A helical minibinder against a spirochaete winged helix-turn-helix domain

The binder covered a stretch of helical surface on its target, along with the neighboring strands and loops, an area that mixed aromatic and aliphatic side chains with polar ones. The target was a winged helix-turn-helix domain-containing protein from unclassified Spirochaetota, and the sequence may be just one domain of it.

Target sequence: MSKAAGEDRVVARIAECAETVAGALGEVGEINILRLSEYLGERSALTYQALGWLAHEGRIRYRQSESQVFVSLTEEEKRKHENDKSKRR

Starting binder sequence: MSEEDRRNLLLAYKHLNGFYFTFYLLKKNGSSDLEPLIEPIREARREIRRVLGDDEEFREVEREIRRELKEIYEIDDEEYDEIFRELD

All structures and effects described here came from computation, and none from experiment. Each round made one or more swaps in the binder and compared the result with the template, the best design up to that point.

Round 1 tried p.His15Asp in the binder's first helix, where histidine lay against the target's Gly52, Ala55 and His56. The result was a predicted loss. The variant could not be placed reliably, but a short, charged aspartate probably makes a poor cover for this largely nonpolar patch.

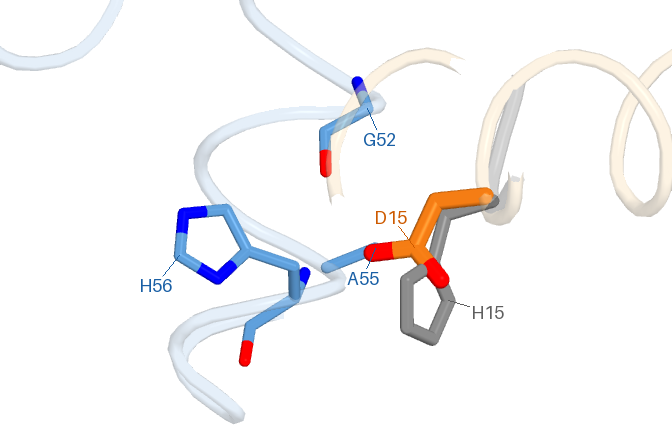
The p.His15Asp variant laid onto the template's pose by target Gly52, Ala55 and His56, with the old side chain gray, the new one orange and target residues blue. Here and below, any dashes link polar atoms that lie close in one sampled model; the text counts only contacts that most of the models share.

Round 2 combined p.Asp5Tyr, p.Phe23Tyr and p.Ala44Tyr. In the first helix, Asp5 touched the target's Val11, and Phe23 its Ile33 and Val69. In the second, Ala44 met target Ala45 and Gln49, hydrogen bonding to the latter through its backbone. Together they brought a predicted loss, with no dependable binding geometry. Crowding at the small alanine's site was plausible, though no swap could be singled out.

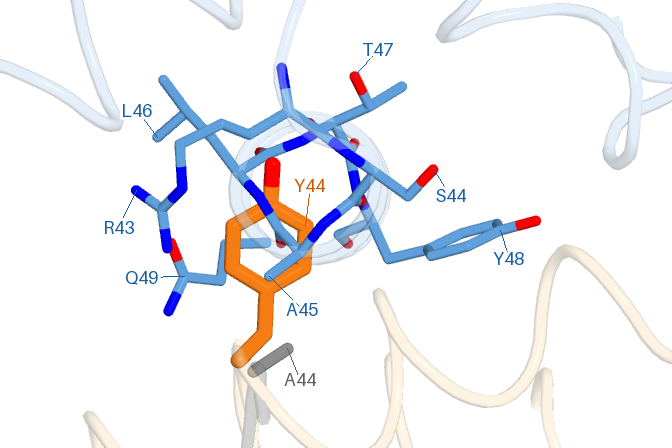
The p.Ala44Tyr swap laid onto the template's pose, beside target residues Arg43 through Gln49.

Round 3 made p.Phe19Met, p.Leu26Ala and p.Ile48Asn. On the target, Phe19 had contacted Ile33, Tyr48 and Tyr62, Leu26 had reached Gln64, and Ile48 had rested on Gln49. A predicted gain made this the template. Met19 settled among target Tyr48, Leu51 and Tyr62, while Ala26 only grazed Gln64. Asn48 hydrogen bonded to target Gln49, which lost its bonds to binder Ala44 and Glu47. A flexible methionine among rings and an amide facing an amide both made chemical sense, but their contributions could not be separated.

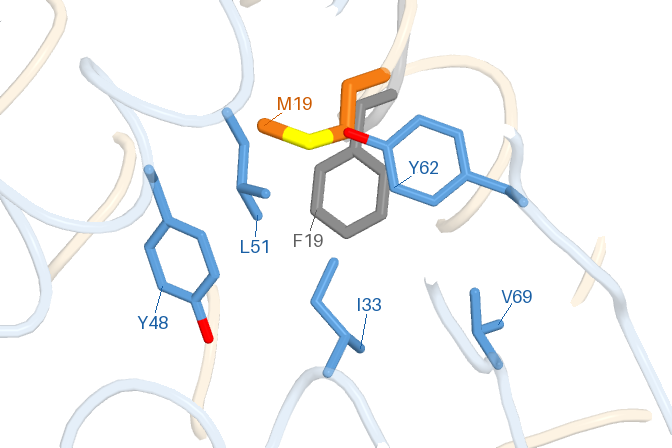
The p.Phe19Met swap among target Ile33, Tyr48, Leu51, Tyr62 and Val69.

Round 4 tested p.Leu37Ala in the second helix, where leucine touched the target's Leu34 and Tyr48. The predicted gain was large, and the swap was carried forward. Ala37 kept the Tyr48 contact, and binder Ile41 regained its own with that ring. In the binder's loop, Leu34 met the target's Leu34, and Asp33 formed a backbone-to-backbone hydrogen bond with target Ser67. Removing bulk probably let the neighboring residues seat more closely.

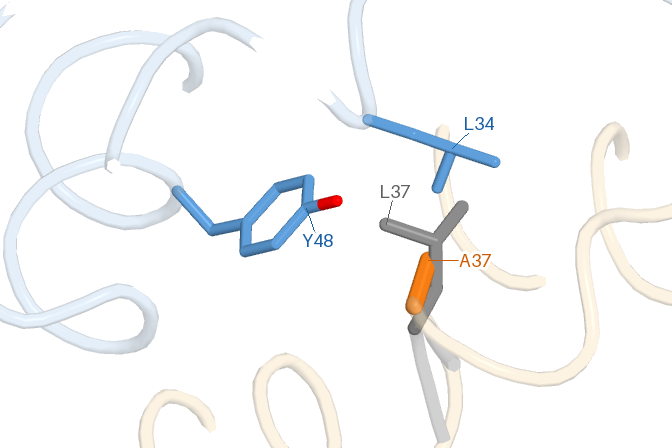
The p.Leu37Ala swap beside target Leu34 and Tyr48.

Round 5 applied p.Phe23Tyr alone, adding a hydroxyl to the ring that lay on the target's Ile33 and Val69. A large predicted loss followed, and the binder's placement became uncertain. This snug, greasy site may have had little room for a polar addition.

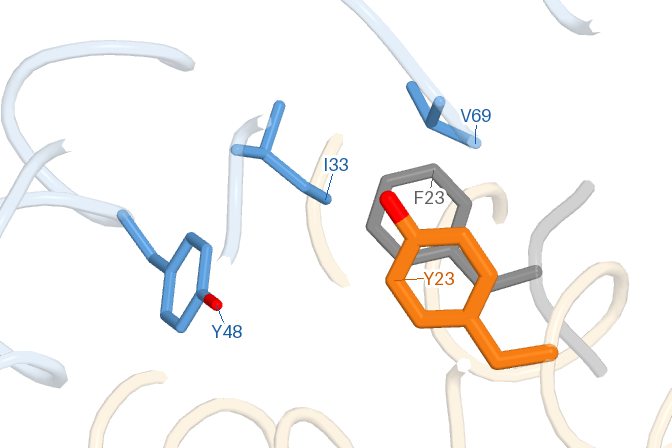
The p.Phe23Tyr swap near target Ile33, Tyr48 and Val69.

Round 6 brought together p.Asp5Tyr, p.Pro36Phe and p.Ile41Glu. Asp5 adjoined the target's Val11, while Pro36 and Ile41, in the second helix, touched its Leu34 and Tyr48 respectively. The set produced a large predicted loss. No trustworthy complex emerged. Burying glutamate against an aromatic ring could have been costly, but either new ring might also have interfered.

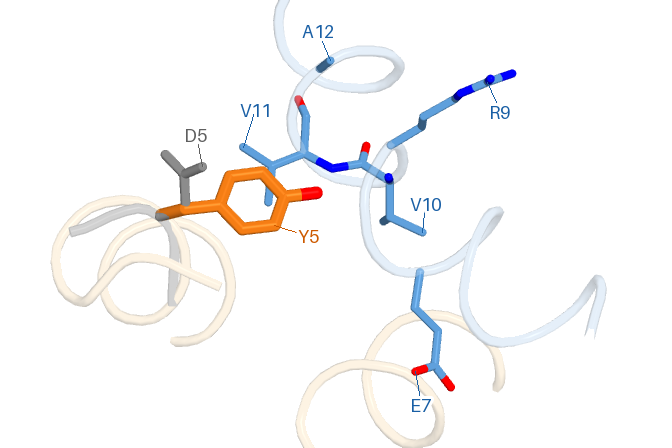
The p.Asp5Tyr swap laid onto the template's pose, near target Glu7, Val10 and Val11.

Round 7 tried p.Ala12Val in the first helix, where alanine sat against the target's Trp53. The prediction was essentially unchanged, so the template stayed. Val12 additionally reached target Gln49 and Gly52, while binder His15 traded target His56 for a hydrogen bond to Tyr62, which binder Met19 no longer touched. The extra bulk seemed to rearrange contacts without improving the fit.

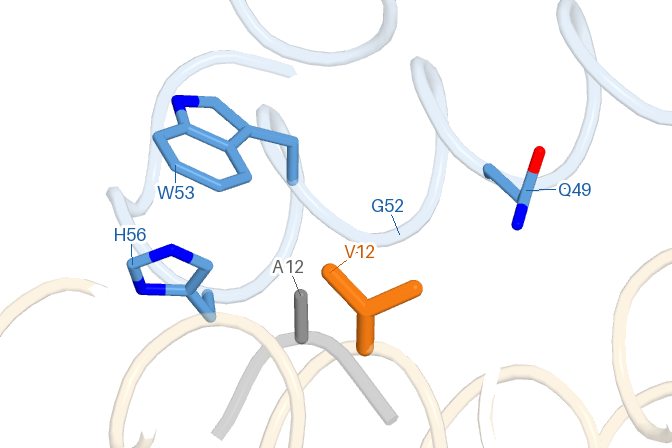
The p.Ala12Val swap beside target Gln49, Gly52, Trp53 and His56.

Round 8 made p.Asn8Tyr, p.Leu34Val and p.Pro36Leu. Asn8, in the first helix, touched the target's Trp53 and hydrogen bonded to its His56. The binder's loop residue Leu34 contacted target Leu34 and Val69, and Pro36 also met target Leu34. This was a large predicted loss, leaving no credible arrangement to inspect. Giving up the asparagine's hydrogen bond or the proline's rigidity might have contributed.

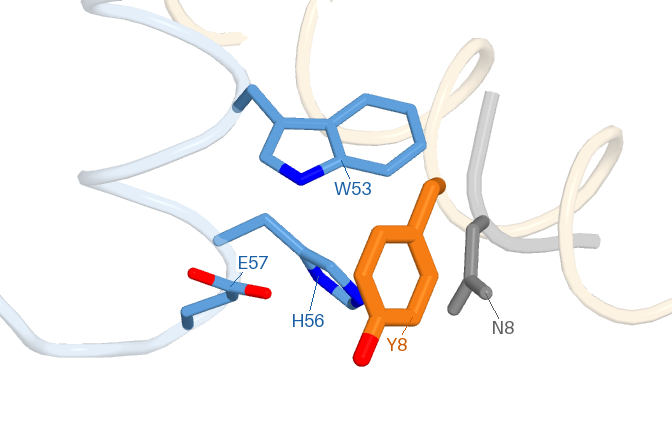
The p.Asn8Tyr swap near target Trp53, His56 and Glu57.

Round 9 introduced p.Thr22Phe, p.Ala26Leu and p.Ser32Leu. In the first helix, Thr22 had no consistent partner and Ala26 skimmed the target's Gln64, while Ser32 in the loop touched its Ser67. The trio gave a predicted gain and became the template. Leu26 restored the contact with target Gln64, Leu32 lay against target Gln68 and Val69, and Phe22 just brushed target Tyr62, which binder Phe23 now also met. Binder Asp33 and Leu34 lost their earlier contacts. Better nonpolar coverage of the target's strands probably outweighed this, although no swap was isolated.

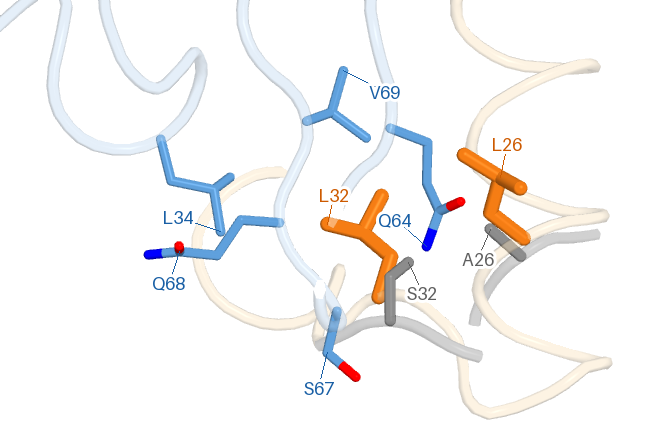
The p.Ser32Leu and p.Ala26Leu swaps near target Leu34, Gln64, Ser67, Gln68 and Val69.

Round 10 changed the first helix with p.Leu11Met, p.Ala12Val and p.Met19Phe. Leu11 touched the target's His56, Ala12 its Trp53, and Met19 its Tyr48, Leu51 and Tyr62. Here the outcome was a predicted loss. The replacements kept those partners, with Val12 adding target Gln49 and Phe19 adding Gly52. However, binder Phe23 left target Tyr62 and binder Leu32 left Val69, suggesting that added bulk displaced useful contacts further along.

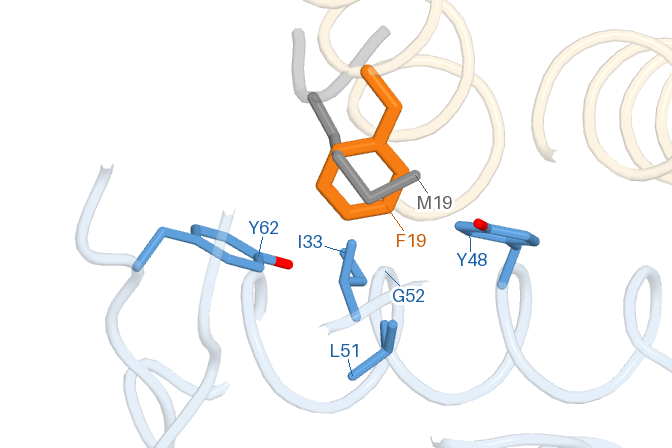
The p.Met19Phe swap among target Ile33, Tyr48, Leu51, Gly52 and Tyr62.

Round 11 revisited p.Phe23Tyr, now that the phenylalanine contacted the target's Ile33, Tyr62 and Val69. It caused a large predicted loss. Tyr23 hydrogen bonded to target Tyr62 and reached Tyr48, but left Val69, and binder Met19 lost target Tyr48. The new bond apparently could not repay the disturbed nonpolar fit.

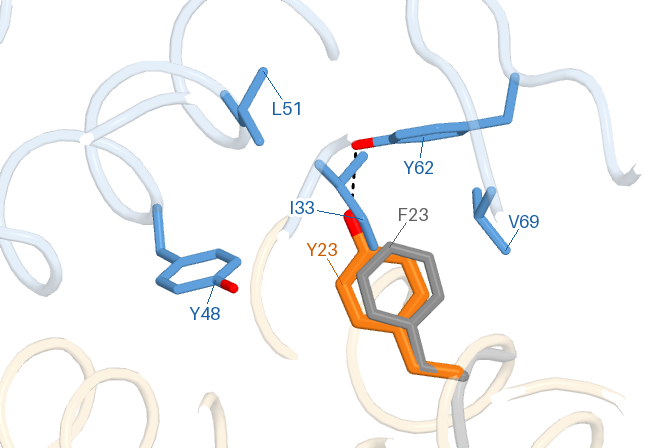
The p.Phe23Tyr swap among target Ile33, Tyr48, Leu51, Tyr62 and Val69.

Round 12 tested p.Pro40Ser in the second helix, where proline rested against the target's Ser44 and Tyr48. A large predicted loss resulted. Serine kept both partners, so the local contacts explained little, although binder Phe23 lost target Tyr62 and binder Leu32 lost Val69. Proline's rigid, nonpolar ring may have helped set the helix's position.

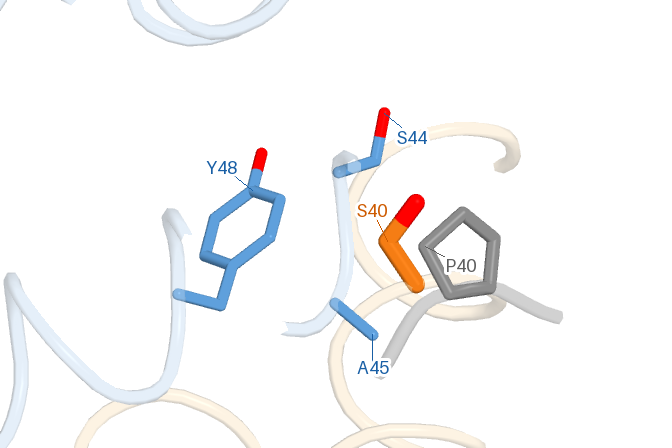
The p.Pro40Ser swap beside target Ser44, Ala45 and Tyr48.

Round 13 combined p.Met19Phe, p.Phe22Leu and p.Glu62Leu. Met19 lay among the target's Tyr48, Leu51 and Tyr62, Phe22 grazed that Tyr62, and Glu62, in the binder's third helix, had no lasting target contact. The combination came out as a large predicted loss. Phe19 exchanged target Tyr48 for Ala55, Leu22 met target Tyr62 and Val69, and Leu62 remained unengaged. Binder Phe23 shifted from target Tyr62 and Val69 to Tyr48, so its displacement was a possible cause.

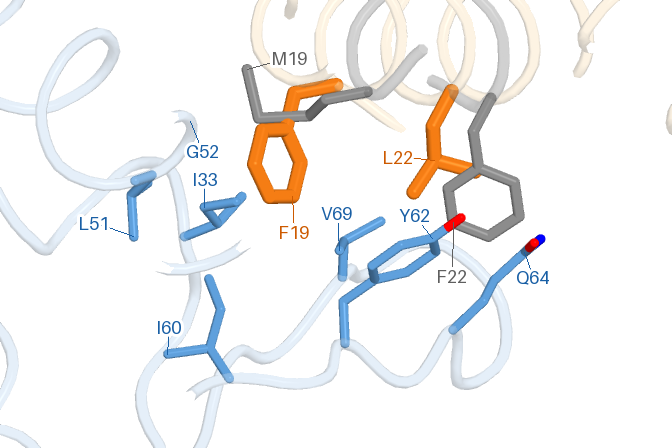
The p.Met19Phe and p.Phe22Leu swaps near target Ile33, Leu51, Gly52, Tyr62 and Val69.

Round 14 tried p.Ala12Val on the current template, where alanine still touched the target's Trp53. This time it gave a predicted loss. Valine again added target Gln49 and Gly52, and binder His15 again moved from target His56 to Tyr62. Binder Phe23 lost target Tyr62, and binder Met1 lost a backbone hydrogen bond to target Asp8. A shift that the earlier template tolerated apparently cost more in this one.

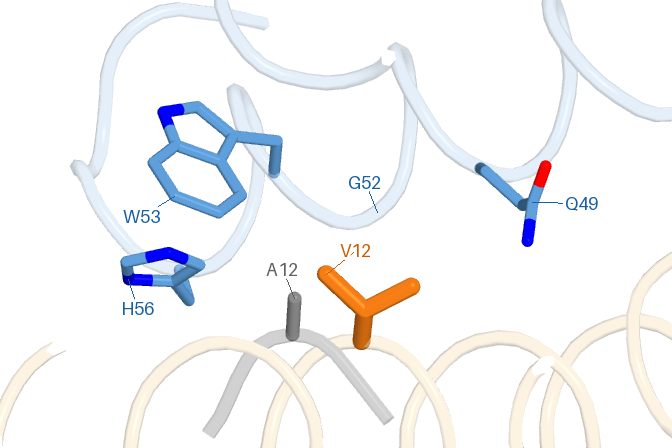
The p.Ala12Val swap near target Gln49, Gly52, Trp53 and His56.

Round 15 made p.Phe23Trp, p.Leu26Met and p.Glu43Ala. Phe23 contacted the target's Ile33, Tyr62 and Val69, and Leu26 its Gln64. Glu43, in the second helix, touched target Ala45 and formed a salt bridge with Arg43. The predicted loss was large. Trp23 traded target Val69 for Tyr48, Met26 added Val69, and Ala43 scarcely reached Ala45. Target Arg43 lost its salt bridges to both binder Glu43 and Glu47. Either the oversized ring or the missing charge pairing could have been responsible.

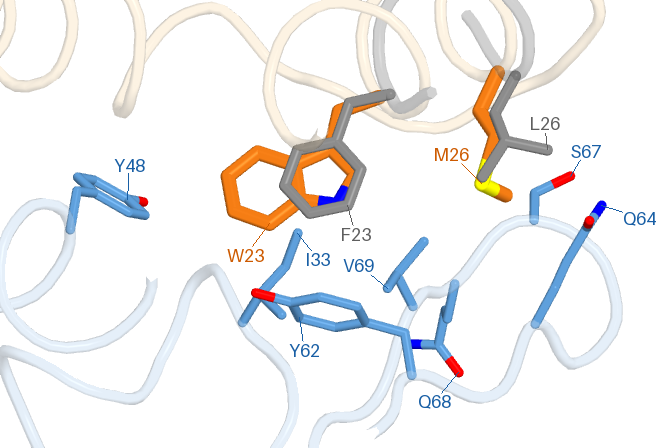
The p.Phe23Trp and p.Leu26Met swaps near target Ile33, Tyr48, Tyr62, Gln64 and Val69.

Round 16 applied p.Asp5Ile, p.Ala12Leu and p.Asn48Pro. Asp5 touched the target's Val11 near the like-charged Asp8, Ala12 met its Trp53, and Asn48 hydrogen bonded to its Gln49. The swaps led to a large predicted loss, with no well-defined docking. Leucine may have crowded position 12 and proline may have distorted the second helix, masking any benefit from removing the charge repulsion.

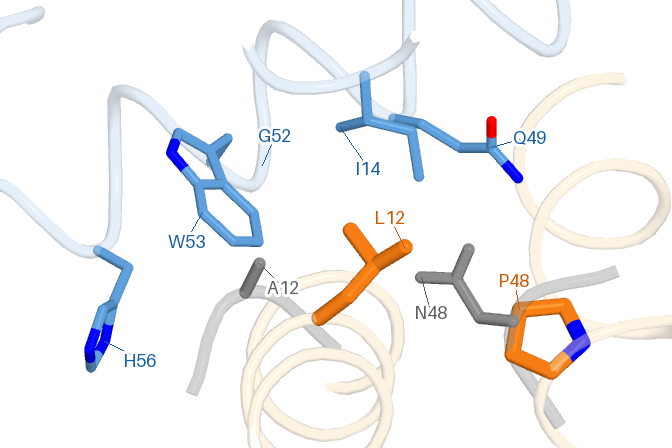
The p.Ala12Leu and p.Asn48Pro swaps near target Ile14, Gln49, Gly52, Trp53 and His56.

The best design overall came from round 9. It carried p.Phe19Met, p.Thr22Phe, p.Ser32Leu, p.Leu37Ala and p.Ile48Asn, with position 26 back at leucine. It represented a large predicted gain over the start, and its interface was modelled with confidence.

Final binder sequence: MSEEDRRNLLLAYKHLNGMYFFFYLLKKNGSLDLEPAIEPIREARRENRRVLGDDEEFREVEREIRRELKEIYEIDDEEYDEIFRELD

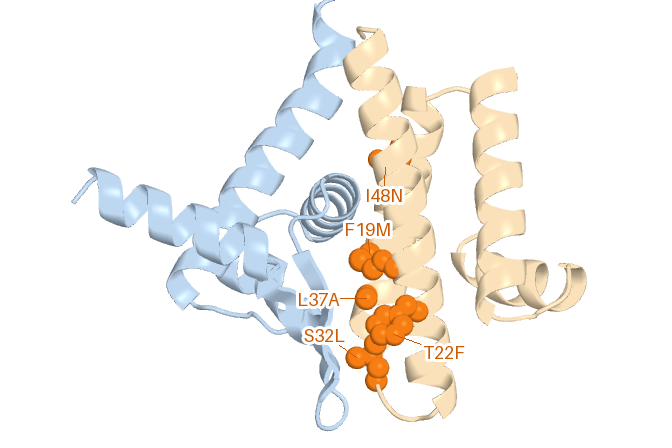
The whole final complex, with the target pale blue, the binder pale orange and side chains that differ from the start as orange spheres.

The predictions favored a closely fitted, mostly nonpolar core around the target's Ile33, Tyr48, Tyr62 and Val69. In the binder, single swaps supported phenylalanine at 23, a small alanine at 37, proline at 40, histidine over aspartate at 15, and alanine at 12, where valine was neutral at best. Grouped swaps gave weaker support for flexible methionine at 19, phenylalanine at 22, leucine at 32 on the target's strand, and asparagine at 48 facing target Gln49. Binder Glu43 and Glu47 suited target Arg43, though neither was tested alone.

The predictions argued against a hydroxyl on the ring at binder position 23, a negative charge at 15, serine at 40, and extra bulk at 12 or 37. Against this target, added contacts and hydrogen bonds were not enough when they unseated their neighbors.